Side-chain edits in a minibinder against DNA polymerase III subunit chi

The target was DNA polymerase III subunit chi from Gammaproteobacteria.

Target sequence: MTHVDFYVLDTTDETARLRAVCRLAQDVFSAARQLHIHTQDAPQTQRLDSLLWTFQDISFLPHAVAQTGTRTAPITLRHDYTPEAGIDVLINLAVEPPAFFSQFERVIEIVDEQPAVRKAGRTRYRFYRDRGYPLQHHPLNA

Starting binder sequence: PKKGYISSEELERAEREAERRLGRKLTKREKSLFIMSLYMARGIGMSDEDVIEYVVKNGFAKAIEYFKERYKKQ

This is the structural model for those sequences.
């Protein structure tokens, strides 16, 4: 059964939100779970890819922008892409829950105080709640 | 690619060698655990051969726990 975790940031800075994504990705990798990050659009994919490359100076977070045959990295990210089955965790950064969300054991939602992000986050929260998915929310420092 | 990344060719070679020593094909789940173990091992200065030896001796579930714990301690 897919479990949904909402992480709630007290910031309006999108860069801070994406850095929090990097910290969560590190946590997922350290727990030996595969991760896919579903982004909203190409600019967000590019920015997050860049942040993942520079996130840690002395260790690396192995990732690749998803495409057919990208199984060589335990972390993948992309917009407008359906990942293959068998990945453990999804981080969703898109406005809508992706149609494939239920194939993951865990979905991570990241919301903050940006008005559009907060509004879309409430809509996604209701979506999961109305369908009976287990939900939890957590504060997260930016 | 950055230091420590595994190419498709490197991954295929490591998988074939593990399969050869085990005498069977890896499952989809085992391939997932294997690539994770390879990356964690590289992150702590261990070789692909060290991972293959460990997996063949101990299995994939124990291997990922072993490399995960060592990765966390660095």
């Amino acid at each position: 059964m897919t479990h949904v975790d909402f992480y709630v940031l007290d910031t309006t800075d999108e860069t801070a939100r994406l850095r929090a994504v990097c910290r969560l990705a590190q946590d997922v990798f350290s727990a030996a779970r595969q991760l896919h990050i579903h982004t909203q659009d190409a600019p967000q994919t590019q920015r997050l890819d860049s942040l993942l490359w520079t996130f840690q100076d002395i260790s690396f977070l192995p990732h690749a922008v998803a495409q057919t045959g990208t199984r060589t990295a335990p972390i993948t990210l992309r917009h407008d892409y359906t990942p293959e089955a068998g990945i453990d965790v999804l981080i969703n950064l898109a406005v809508e829950p992706p149609a494939f969300f239920s194939q993951f054991e865990r979905v991570i939602e990241i919301v903050d105080e940006q008005p559009a992000v907060r509004k879309a986050g409430r809509t996604r929260y209701r979506f999961y709640r109305d369908r009976g998915y287990p939900l939890q929310h957590h504060p997260l420092n930016a | 690619p950055k230091k420590g990344y595994i190419s498709s060719e490197e991954l295929e070679r490591a998988e074939r060698e593990a399969e050869r020593r085990l005498g069977r094909k890896l499952t989809k789940r085992e391939k997932s655990l294997f690539i994770m173990s390879l990356y964690m091992a590289r992150g702590i200065g261990m070789s692909d051969e060290d991972v293959i030896e460990y997996v063949v001796k101990n299995g994939f579930a124990k291997a990922i726990e072993y490399f995960k714990e060592r990765y966390k301690k660095q």

All structures and effects on binding below were predicted by computation, and none was measured.

1. Compared with the parent sequence, here the starting binder, I35T/Y71M showed essentially no change in predicted affinity. Binder I35, in helix 2, had only grazed target Q34, T72 and A73, and the smaller threonine merely brushed target R71. In helix 4, methionine rested against target F29 as the tyrosine had. Little packing seemed to be gained or lost, and neither edit was kept.

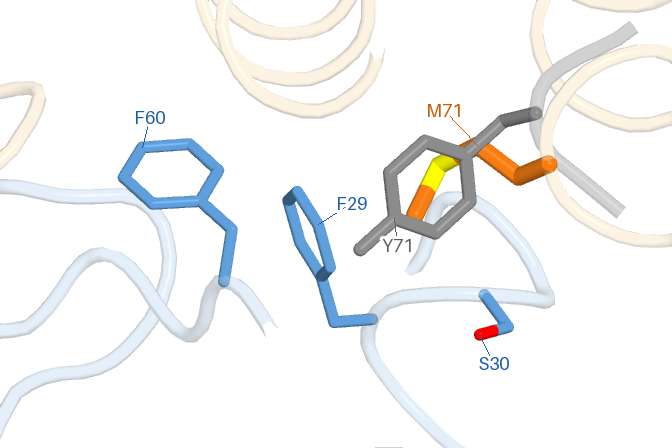
Binder edit Y71M, with the old side chain in gray, the new one in orange, and target F29, S30 and F60 in blue. Dashes in these pictures mark polar contacts in a single prediction; some don't hold up in repeat predictions, and the text doesn't count them.

2. The K3H/I35L variant was predicted to lose affinity. In the parent sequence, binder loop residue K3 lay at the edge of target F60, and binder I35 was only loosely engaged. The variant could not be placed reliably on the target. Such marginal starting contacts did not explain the loss, and both edits were dropped.

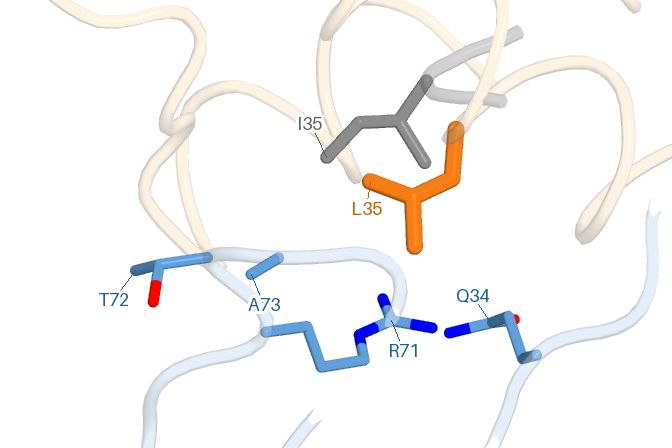
Binder edit I35L beside target Q34, R71, T72 and A73.

3. Carrying I44F/K68R, the binder was modelled as about equal to the parent sequence. Binder position 44, in helix 2, made no lasting contact as either residue. In helix 4, arginine kept the positive charge but lay against target S30 instead of A31 and A32. The salt bridge from binder E15 to target R71 disappeared, as did the packing of binder M36 against target R33, at no evident net cost. The parent sequence stayed.

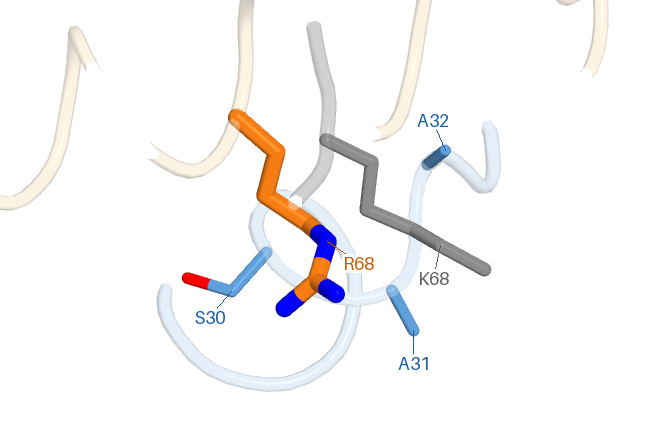
Binder edit K68R with target S30, A31 and A32.

4. S8N was expected to strengthen the complex. The serine, in binder helix 1, had no persistent contact with the target, whereas asparagine just reached target T72. Its longer side chain and amide group may have suited the polar edge of that loop, although so light a touch was a thin explanation for the gain. S8N became part of the parent sequence.

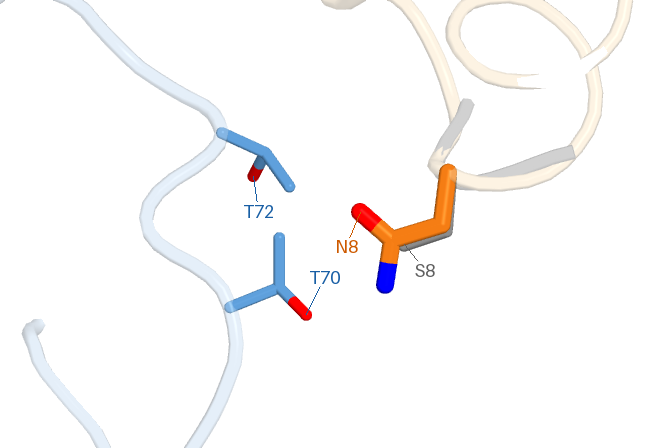
Binder edit S8N near target T70 and T72.

5. Y5E came out far looser than the parent sequence in the prediction. Binder Y5, in the N-terminal loop, had leaned on A64 in a target strand, and the glutamate variant had no dependable binding arrangement. A ring can cover a small nonpolar surface, while a carboxylate is costly to remove from water, which plausibly accounted for the loss. Tyrosine was retained.

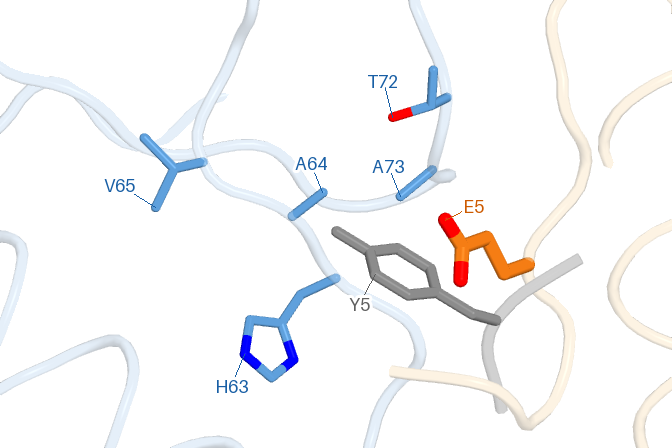
Binder edit Y5E with target H63, A64, V65, T72 and A73.

6. With Y39N/R42L, the target was predicted to be held much more weakly. Binder Y39, in helix 2, had nestled among target F29, P62, T72, A73 and P74 and hydrogen-bonded to the T72 backbone. Binder R42, a turn further along, only skimmed target F60. No trustworthy complex emerged for the variant. Losing the ring from this proline-rich surface was the likelier cause, but the edits were not tested separately. Neither was kept.

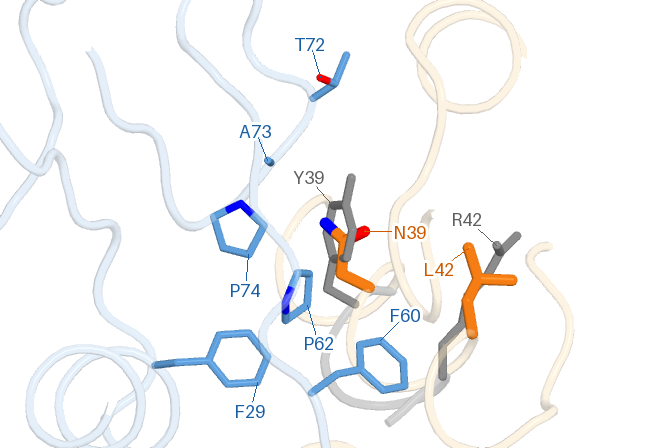
Binder edits Y39N/R42L with target F29, F60, P62, T72, A73 and P74.

7. Relative to the parent sequence, the binder carrying Y5W showed a loss of computed affinity. Tryptophan preserved the loop's contact with target A64 and added target A73, so the contacts alone did not account for the result. The penalty was milder than with glutamate, suggesting that a ring was useful here but that tyrosine fitted better than the bulkier indole. The edit was set aside.

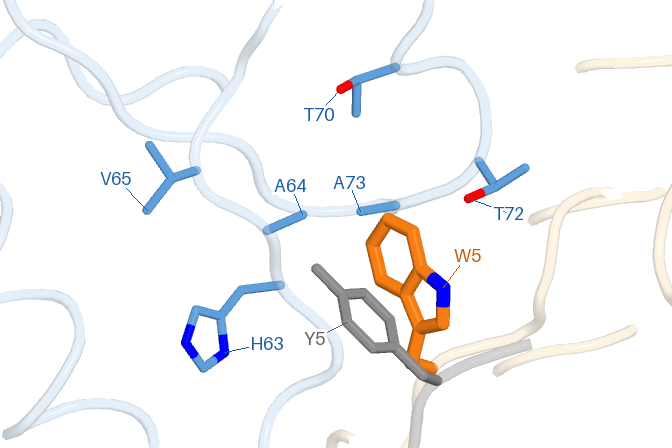
Binder edit Y5W among target H63, A64, V65, T70, T72 and A73.

8. The Y71M variant was predicted to give up affinity. In the parent sequence, now carrying S8N, binder Y71 lay against target F29 and S30 and hydrogen-bonded to target Q26 and the F60 backbone. Methionine, with no hydroxyl, kept only F29. Elsewhere, binder M36 left target Q34, and the backbone of binder I6 gained a hydrogen bond to target T72. The tyrosine had more to lose than in trial 1, which may explain the difference, though that trial also included I35T. Y71 stayed.

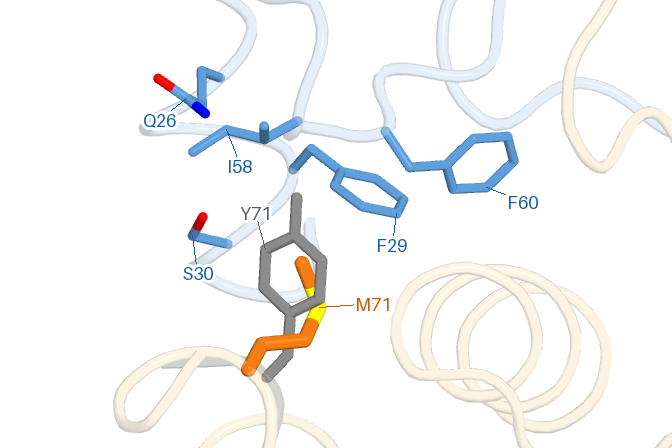
Binder edit Y71M with target Q26, F29, S30, I58 and F60.

9. Carrying I64L, the design was predicted to be a stronger binder than the parent sequence. Both isomers sat against target A32 from binder helix 4. The new contacts appeared elsewhere, as binder N8 settled against target R71 and hydrogen-bonded to its backbone. Moving the side-chain branch away from the helix backbone may have let the binder seat itself better. I64L was carried forward with S8N.

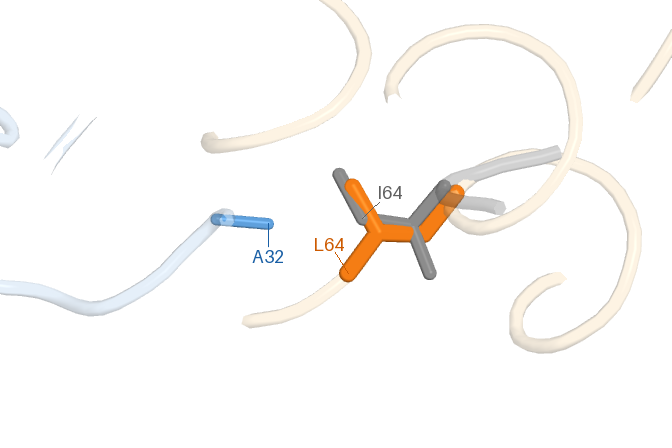
Binder edit I64L next to target A32.

10. Y5E, tried on this updated parent sequence, was expected to weaken the complex greatly. Binder Y5 had covered target A64 and A73, whereas glutamate found no stable partner. Binder N8 also stopped packing against target R71, and a new contact between binder Y39 and target T72 evidently did not compensate. As in trial 5, a charge seemed poorly suited to this alanine patch, and the edit was dropped.

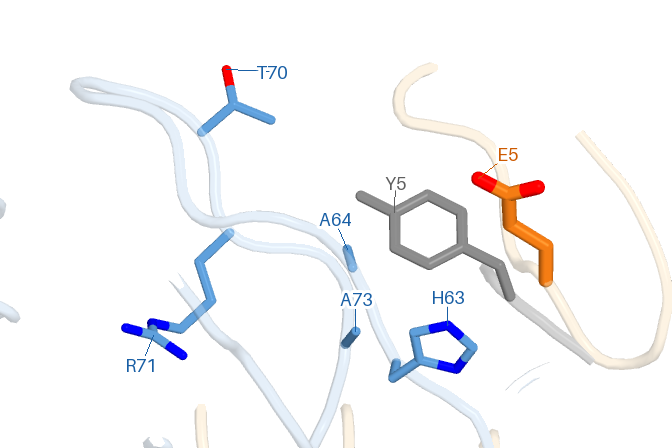
Binder edit Y5E with target H63, A64, T70, R71 and A73.

11. K2S/L11D was computed to be far looser than the parent sequence. Binder K2, in the N-terminal loop, had formed a salt bridge with target D49 and stretched along target W53 and H63. Binder L11, in helix 1, had rested on target R71. The variant gave no reliable placement. Serine lacks lysine's reach and charge, and aspartate, though opposite in charge to arginine, lacks leucine's nonpolar surface and favors helices less. Either edit could have been responsible, and neither was kept.

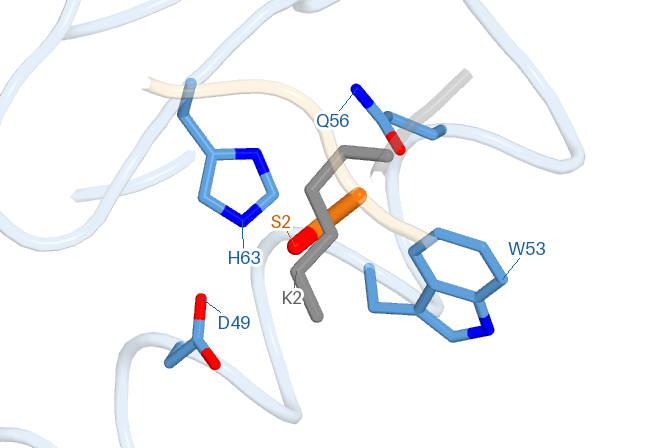
Binder edit K2S, with the variant laid onto the earlier design's pose, near target D49, W53, Q56 and H63.

12. With Y39W in place, the modelled hold on the target was much weaker. Tryptophan touched target P62, T72, A73 and P74 but lost F29, and the binder moved. Binder M40 came off target S30 and A32, and binder N8 lost its hydrogen bond to the target R71 backbone. Fresh contacts from binder Y5, I6 and R29 did not make up the difference. The larger ring probably could not fit without displacing helix 2, and Y39 was retained.

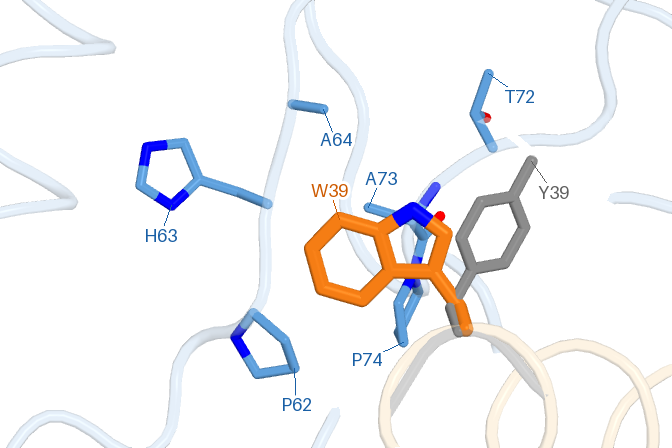
Binder edit Y39W, with the old binder laid onto the new pose, among target P62, H63, A64, T72, A73 and P74.

13. Against the parent sequence, the binder carrying I35F/M40F showed a large gain in predicted affinity. Binder I35 had hardly reached target R71 and T72, but F35 pressed against target Q34, R71 and A73. Also in helix 2, binder F40 kept target F29 and exchanged S30 and A32 for the more hydrophobic F60 and P62. The binder repositioned, bringing its Y5 onto target T70 and T72 and hydrogen-bonding its I6 backbone to that of target R71. Binder N8 let go of target R71, and binder M36 of target F29. The rings probably filled loosely packed space, though their separate contributions were unknown. Both joined the parent sequence.

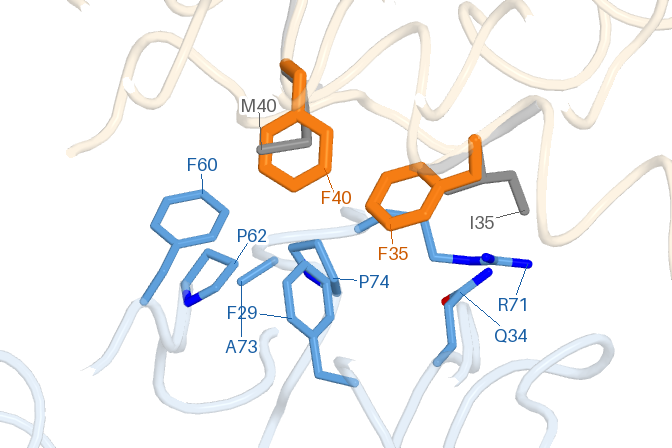
Binder edits I35F/M40F, with the old binder laid onto the new pose, and target F29, Q34, F60, P62, R71, A73 and P74.

14. The L11V/K72L variant was predicted to lose a great deal of affinity. Binder V11 still met target R71. In helix 4, binder K72 had lain against target F60, which leucine scarcely reached, and binder F40 and K68 lost that ring too. Lysine's long chain and terminal charge can both suit an aromatic face, so poorer coverage of F60 was a plausible cause. Valine's low helix propensity may also have contributed. Both edits were discarded.

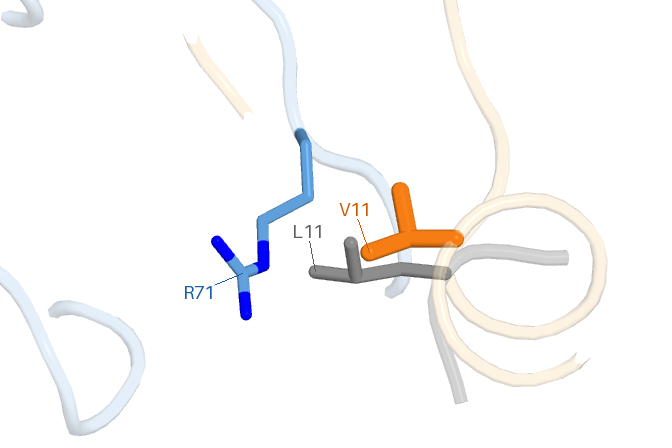
Binder edit L11V beside target R71.

15. Carrying R29E/L64F, the binder was predicted to be much the same as the parent sequence. Binder R29, in helix 2, had formed a salt bridge with target D88 and a hydrogen bond to the target A32 backbone, while lying against the like-charged target R33. Glutamate only grazed R33, and the binder S32 backbone lost its hydrogen bond to target Q34. Meanwhile, binder F64 engaged target F29 and A32, where leucine had just brushed A32. Extra packing and relief of repulsion may have offset the polar losses. The parent sequence was unchanged.

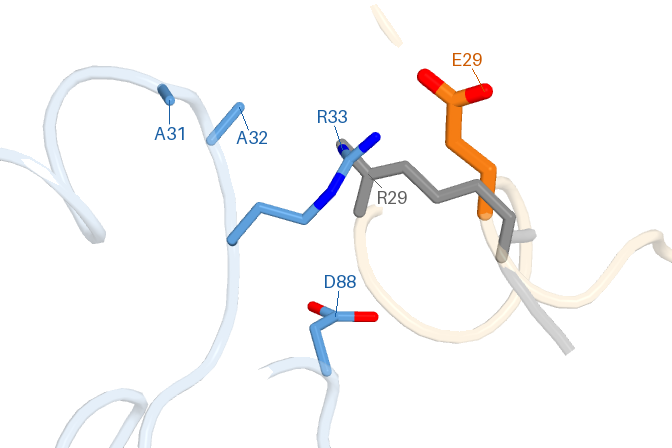
Binder edit R29E with target A31, A32, R33 and D88.

16. M36A was expected to weaken the complex severely. From helix 2, binder M36 had spanned target A32, R33, Q34 and P74, whereas alanine met only target F29 in a shifted complex. Binder Y5 moved from target T70 and T72 to R71, and the backbone bond between binder I6 and target R71 broke. New contacts from binder P1 and K3 to target W53 did not compensate. The long, flexible methionine seemed to keep the helix in register, and it was retained.

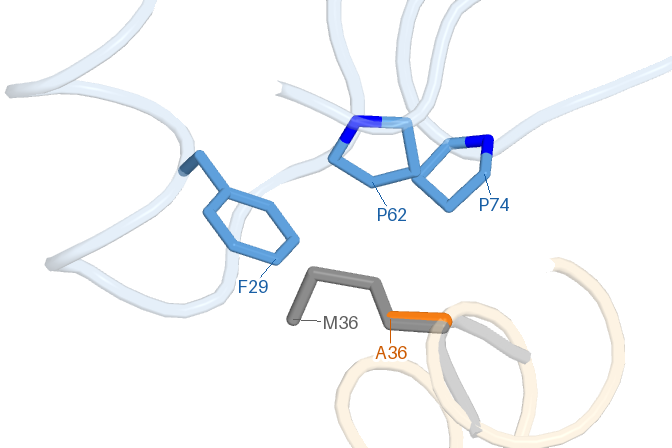
Binder edit M36A, with the old binder laid onto the new pose, near target F29, P62 and P74.

17. K72W was modelled as much looser than the parent sequence. Tryptophan sat on target S30 instead of F60, and the binder changed position. Binder F35 gained target T72 and P74, but binder Y5 lost target T70, binder N8 lost its backbone hydrogen bond with target G69, and binder I6 switched backbone partners from target R71 to T72. Together with trial 14, this suggested that lysine's fit against target F60 mattered more than hydrophobic bulk. K72 stayed.

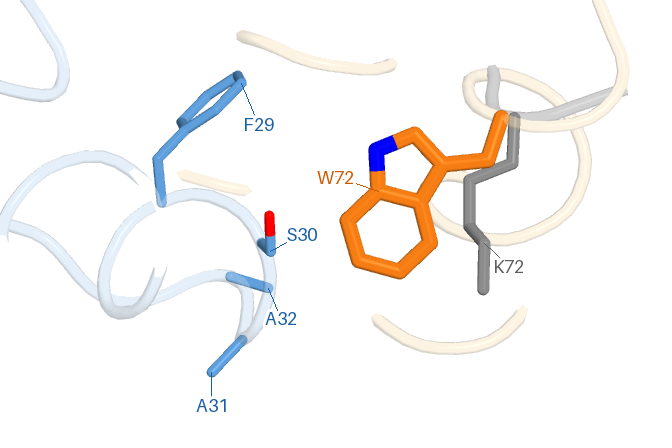
Binder edit K72W, with the old binder laid onto the new pose, beside target F29, S30, A31 and A32.

18. With L64M, the target was predicted to be held about equally tightly. Methionine made fuller contact with target A32, which binder L64 by now touched only lightly. An alanine offers little surface to bury, perhaps too little to matter in this arrangement. The edit was not carried forward.

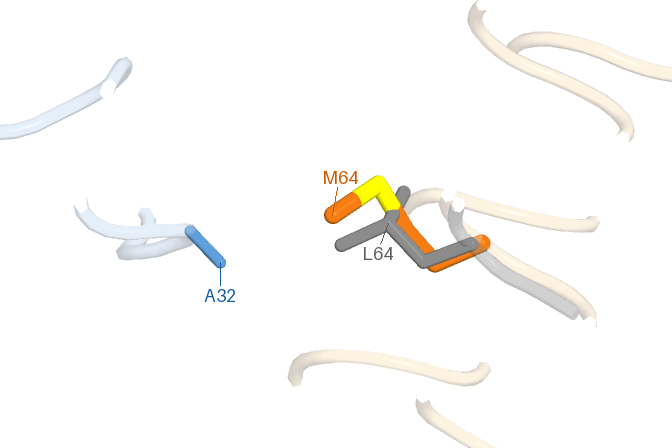
Binder edit L64M next to target A32.

The best design overall was that of trial 13, carrying S8N/I35F/M40F/I64L. Its interface was modelled with confidence, and its predicted binding was far better than that of the starting binder.

Final binder sequence: PKKGYISNEELERAEREAERRLGRKLTKREKSLFFMSLYFARGIGMSDEDVIEYVVKNGFAKALEYFKERYKKQ

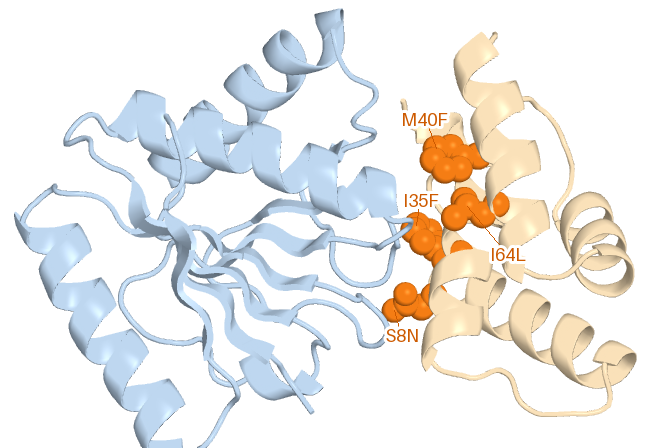
The whole final complex, with the target in pale blue, the binder in pale orange, and side chains that differ from the start as orange spheres.

For this target, the predictions favored a binder whose helix 2 laid large, well-fitted side chains over target F29, F60, P62 and P74 and the neighboring loops. That meant phenylalanines at binder positions 35 and 40, tested only as a pair, a long nonpolar methionine at 36, and tyrosine at 39. From helix 4, they favored binder K68, Y71 and K72 gathered around target F60. Binder position 64 preferred leucine to isoleucine when the two were compared, and later accepted methionine.

Along the target loop from G69 to T72, the favored binder had tyrosine at 5, backbone hydrogen bonds from I6 and N8, and leucine at 11 against target R71. Polar contacts completed the interface: binder N8 with target E84, binder S32 with target Q34 and D88, and binder K28 with the target Q103 backbone. The salt bridge from binder R29 to target D88 appeared dispensable, at least alongside L64F.

The predictions argued against glutamate at binder position 5, alanine at 36, and methionine at 71 where the tyrosine was hydrogen-bonded. They also disfavored tryptophan at 5, 39 and 72, so a bigger ring was no general remedy. Added bulk seemed to help only where the target's surface had room for it.